# Fitting a helical minibinder to free methionine-R-sulfoxide reductase

A protein surface that mixes hydrocarbon, charge and exposed backbone poses a chemical problem: a partner must displace water from it while compensating the polar groups it buries. Here the surface belongs to free methionine-R-sulfoxide reductase from Bacteroidota, and the partner is a 63-residue minibinder.

Target sequence, possibly one domain of the protein: MHTLYTTLLEEATHILTKEVSVTEKLQSICDLLEEKVSHYDWVGFYFADAEKRLLHLGPYTGEATDHTVIPFGKGICGQVAESNQTFLVDDVNAQSNYIACSMTVKSEIVVPLFVEGKNIGQIDIDSHTLRAFTQEDQQFLETLNEKIASLYV

Starting binder: QRLVTEELREEAAEYIERAYRDGEISERDYRRFMYRLGRVETYDEYLELWLEVLIADIRYAAR

All structures are computed, so every effect on binding is a prediction rather than a measurement. Each trial makes one or more swaps in the baseline, the best design so far.

## Trial 1: E11T/E48D

Binder E11 lies in helix 1 and E48 in helix 3. Their contacts are unknown, because the starting design has no reliable placement. For the E11T/E48D variant, predicted binding strength grows greatly, and it becomes the baseline.

T11 rests against target K52, while D48 hydrogen-bonds to target S21 and T23 and the backbone of V22 and T23. A shorter carboxylate side chain plausibly suits this cluster of donors, although neither swap is tested alone.

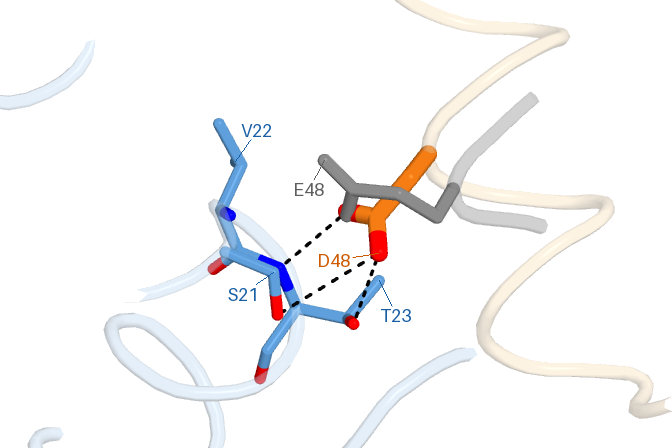
E48D beside target S21, V22 and T23, with the old side chain gray, the new one orange and target residues blue. These views use one predicted model apiece and draw its polar contacts as dashes; the discussion ignores those that don't recur across predictions.

## Trial 2: L47M/I58A

In helix 3, binder L47 touches target T23, and I58 touches target E116 and K118. The predicted fit of L47M/I58A is far worse than the baseline's, and both swaps are dropped.

M47 shifts to target F47, and A58 keeps only K118. Binder D57 gains a salt bridge to K118, but D48 loses its bond to target V22. Lost packing and a disturbed polar anchor may both contribute.

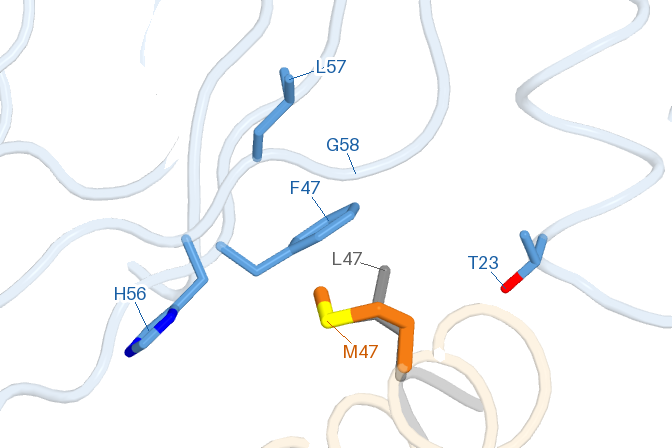
L47M near target T23, F47 and G58.

## Trial 3: W50F

Binder W50, in helix 3, hydrogen-bonds to the backbone of target A48 and lies against D49. Incorporating W50F is expected to reduce affinity sharply, so tryptophan stays.

The variant cannot be placed with confidence. Phenylalanine is aromatic but smaller and lacks the indole NH, suggesting that the hydrogen bond, the broad ring or both matter.

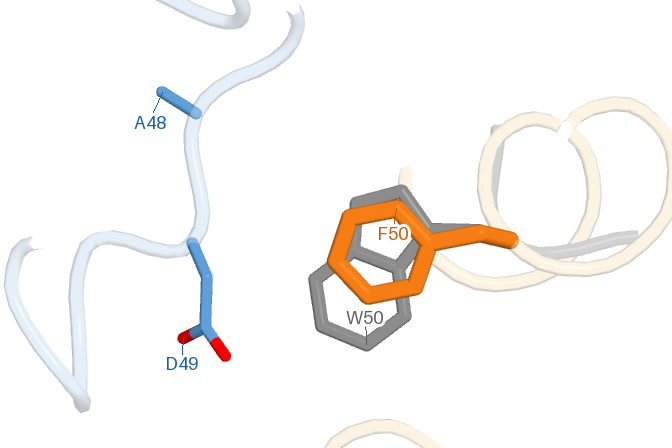
W50F beside target A48 and D49.

## Trial 4: T11Y/I55N

Binder T11 contacts target K52, while I55, in helix 3, nestles against target V115 and Y152. In summary, T11Y/I55N is a large predicted setback, and the baseline stands.

No dependable binding mode emerges. An amide on a nonpolar patch is a plausible cause, but the bulk of Y11 could also interfere.

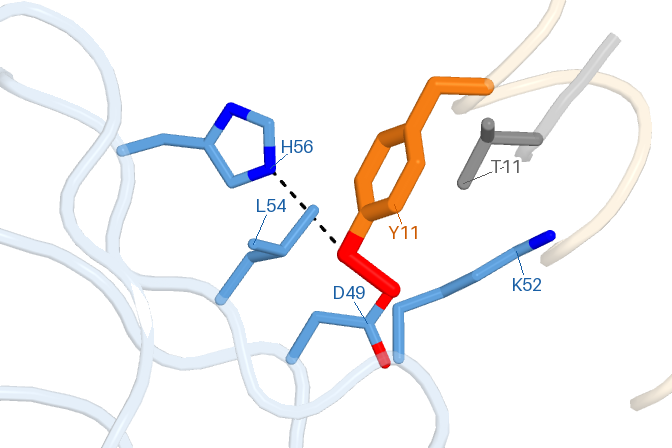
T11Y near target D49, K52 and H56.

## Trial 5: L51I/D57I

In helix 3, binder L51 meets target F47, whereas D57 has no consistent partner. L51I/D57I appears beneficial to modelled binding, and both swaps are kept.

I51 still meets F47, I57 makes no steady contact, and binder L47 now reaches target G58. The β-branched I51 may seat the helix better, though its share cannot be separated from that of removing a charge.

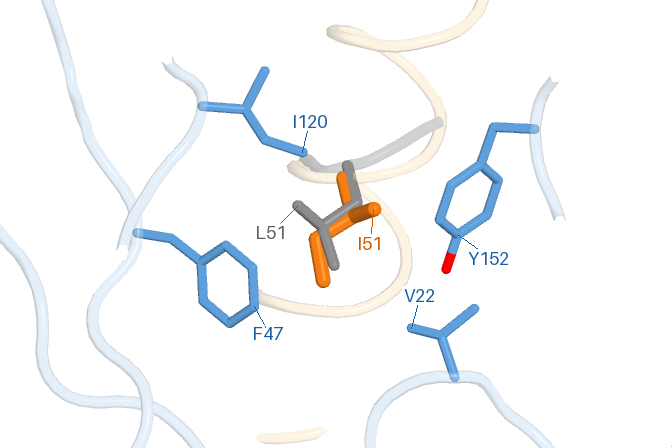
L51I among target V22, F47, I120 and Y152.

## Trial 6: Y43W

Binder Y43, in helix 3, leans on target L57 and hydrogen-bonds to its backbone. Carrying Y43W, the binder is predicted to be severely impaired relative to the baseline, which keeps tyrosine.

The variant's placement is uncertain. The larger indole probably cannot put a polar group where the phenolic hydroxyl sits.

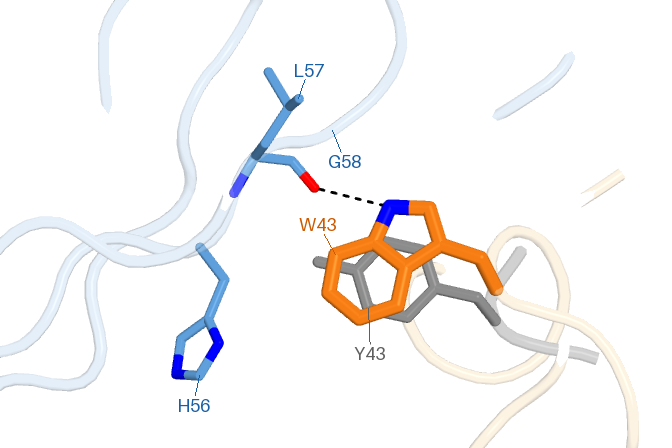
Y43W beside target H56, L57 and G58.

## Trial 7: R59K

Binder R59, late in helix 3, touches target Y152 and hydrogen-bonds to its backbone. With R59K, computed binding strength grows, and the swap joins the baseline.

K59 makes the same contacts, so they do not explain the gain.

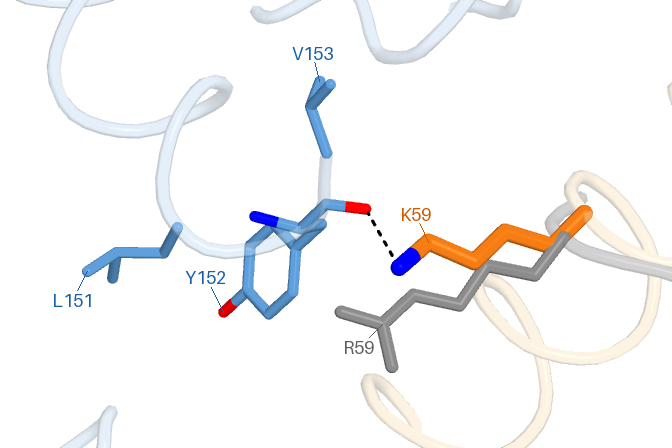
R59K near target L151, Y152 and V153.

## Trial 8: W50F

In the updated baseline, binder W50 still bonds to the backbone of target A48 and touches D49. The modelled interface with W50F is far poorer, and the swap is discarded.

Again no reliable pose results. The intervening swaps apparently do not make the indole dispensable.

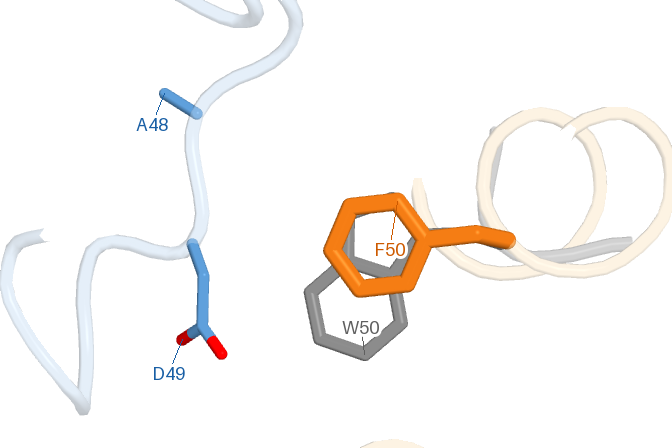
W50F with target A48 and D49.

## Trial 9: D44Y/I55Y

Binder D44, in helix 3, contacts target T23, and I55 contacts target V115 and Y152. Incorporating D44Y/I55Y is predicted to reduce affinity greatly, so neither swap is kept.

The variant finds no well-defined position. Either ring might crowd the helix off the surface.

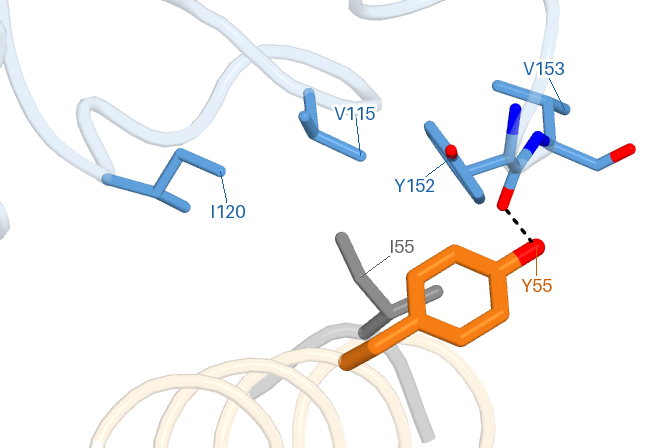
I55Y among target V115, I120, Y152 and V153.

## Trial 10: D44E/D48W

Binder D44 touches target T23, beside the hydrogen bonds from D48 to target S21, V22 and T23. D44E/D48W amounts to a major computed setback, leaving the baseline unchanged.

New contacts cannot be assigned. Tryptophan cannot accept hydrogen bonds as a carboxylate does, a likely explanation, although E44 may share the blame.

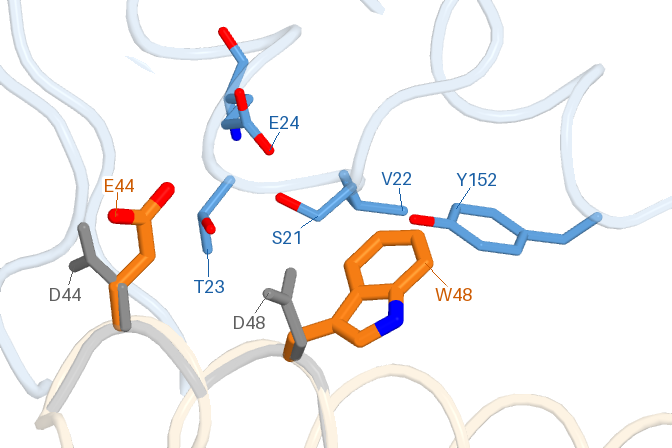
D48W and D44E laid onto the earlier design's pose, near target S21, V22 and T23.

## Trial 11: I55T

Binder I55 sits against target V115 and Y152. I55T appears strongly detrimental to predicted binding and is dropped.

No trustworthy pose remains. Threonine preserves β-branching but is smaller and polar, so this single swap suggests that the patch needs hydrocarbon bulk.

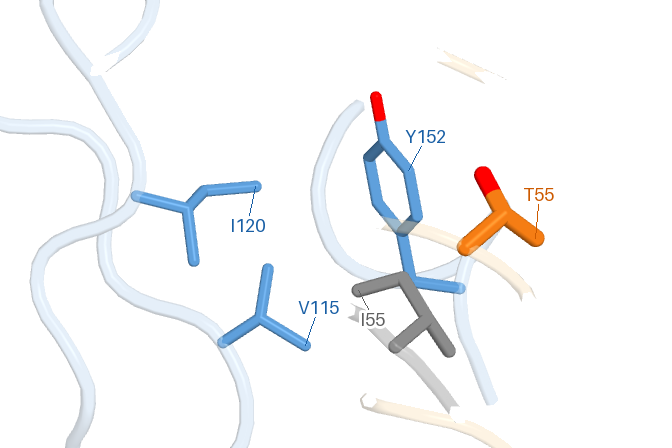
I55T beside target V115, I120 and Y152.

## Trial 12: I51F

Binder I51 contacts target F47 and Y152 in this baseline. Carrying I51F, the binder is greatly impaired in modelled binding, so isoleucine remains.

F51 keeps both partners and adds target V22 and I120, while binder L47 also reaches F47. However, binder W50 loses its bond to target A48. The ring may act as a wedge, gaining packing at the expense of hydrogen-bond geometry.

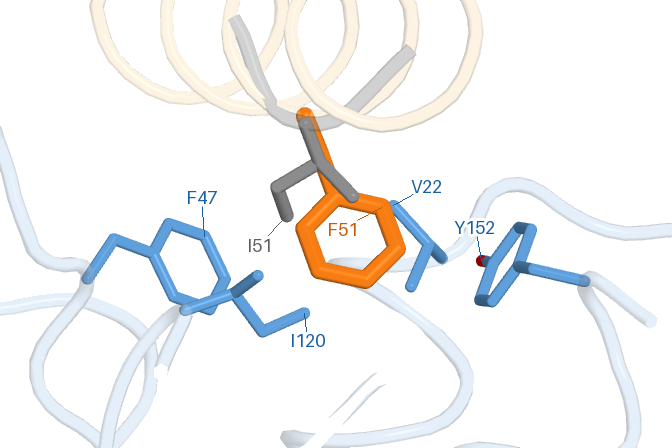
I51F among target V22, F47, I120 and Y152.

## Trial 13: R2G/L8F

Binder R2, in the opening loop, grazes target L57 and T68, and L8, in helix 1, brushes target H56. For R2G/L8F, predicted binding strength shrinks markedly, and the baseline holds.

Neither new residue contacts the target consistently. Such faint lost contacts hardly explain the drop, which might instead reflect an effect on the binder's own fold.

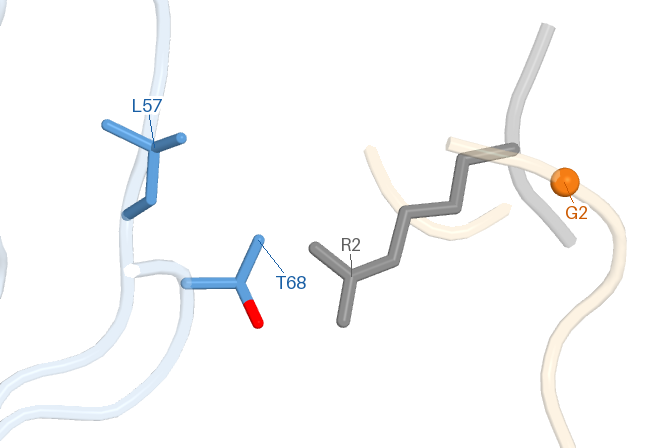
R2G near target L57 and T68.

## Trial 14: R2E/Y43N

Binder R2 skims target L57 and T68, while Y43 bonds to the backbone of L57. The computed fit of R2E/Y43N falls far below the baseline's, and both swaps are set aside.

The variant has no convincing pose. Asparagine is probably too short to replace tyrosine's bond, though the charge reversal may also count.

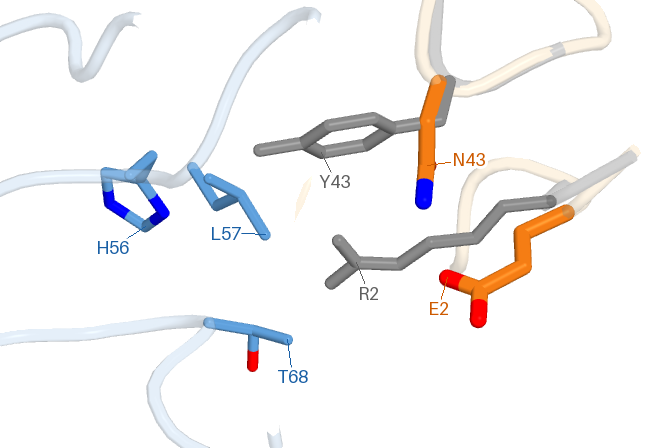
Y43N and R2E laid onto the earlier design's pose, near target H56, L57 and T68.

## Trial 15: L54R

Binder L54, in helix 3, rests on target I120. Incorporating L54R is expected to reduce affinity, so leucine stays.

R54 retains I120 and bonds to the backbone of target A48, while binder W50 and I55 gain packing with A48 and I120, respectively. Yet binder T11 and R18 lose their respective packing with target K52 and E51, and binder D48 loses its bond to target V22. Accommodating arginine may shift the whole binder.

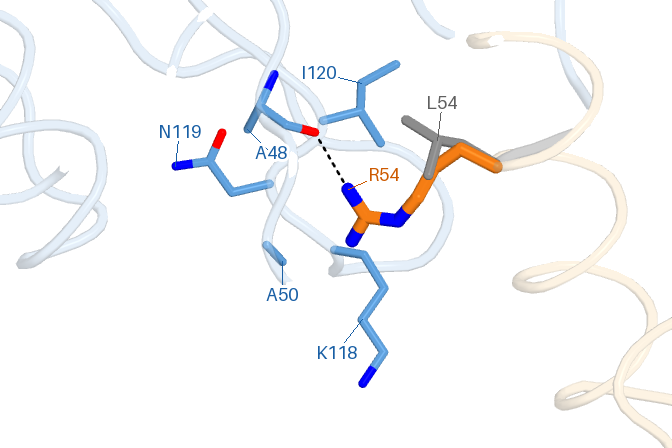
L54R near target A48, K118 and I120.

## Trial 16: Y15K

Binder Y15, in helix 1, lies against target E51. Y15K is a predicted improvement and is carried forward.

K15 forms a salt bridge with E51, although binder R18 no longer packs against that residue. A flexible cation likely complements this loop carboxylate better than a neutral ring does.

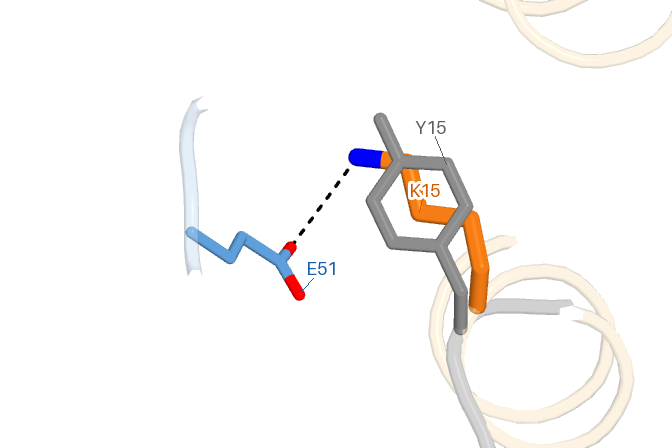
Y15K beside target E51.

## The design with E11T/Y15K/E48D/L51I/D57I/R59K

The best design overall has a confidently modelled interface and is predicted to bind far better than the start.

Final binder: QRLVTEELRETAAEKIERAYRDGEISERDYRRFMYRLGRVETYDEYLDLWIEVLIAIIKYAAR

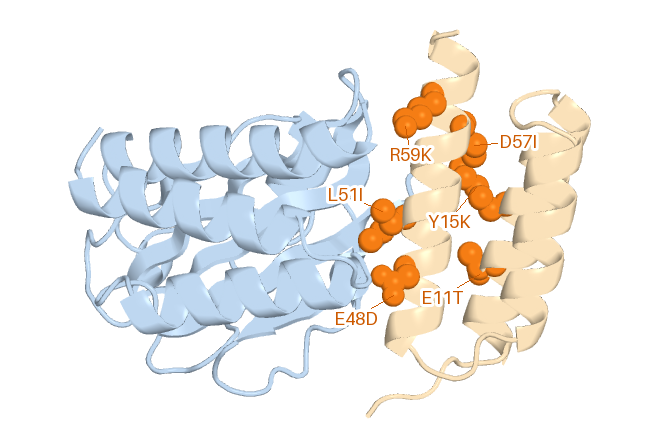
The final complex, with the target pale blue, the binder pale orange and side chains that differ from the start as orange spheres.

## What this target wants

The predictions favor an aliphatic face on helix 3. Binder L47 covers target T23 and G58, I51 meets F47, and L54 meets I120. Further along, binder I55 covers target V115 and Y152, and I58 spans V115, E116 and K118.

Around that face, they favor side chains that hydrogen-bond to the target's backbone: tyrosine at binder position 43 for L57, aspartate at 48 for V22 and T23, tryptophan at 50 for A48, and lysine at 59 for Y152. On helix 1, the small, polar T11 bonds to target K52, while cationic K15 and R18 form salt bridges with target E51.

The predictions argue against phenylalanine at binder positions 50 and 51, tryptophan at 43, arginine at 54 and polar residues at 55. Extra contacts are a poor bargain in these models when they cost an existing hydrogen bond to the target's backbone.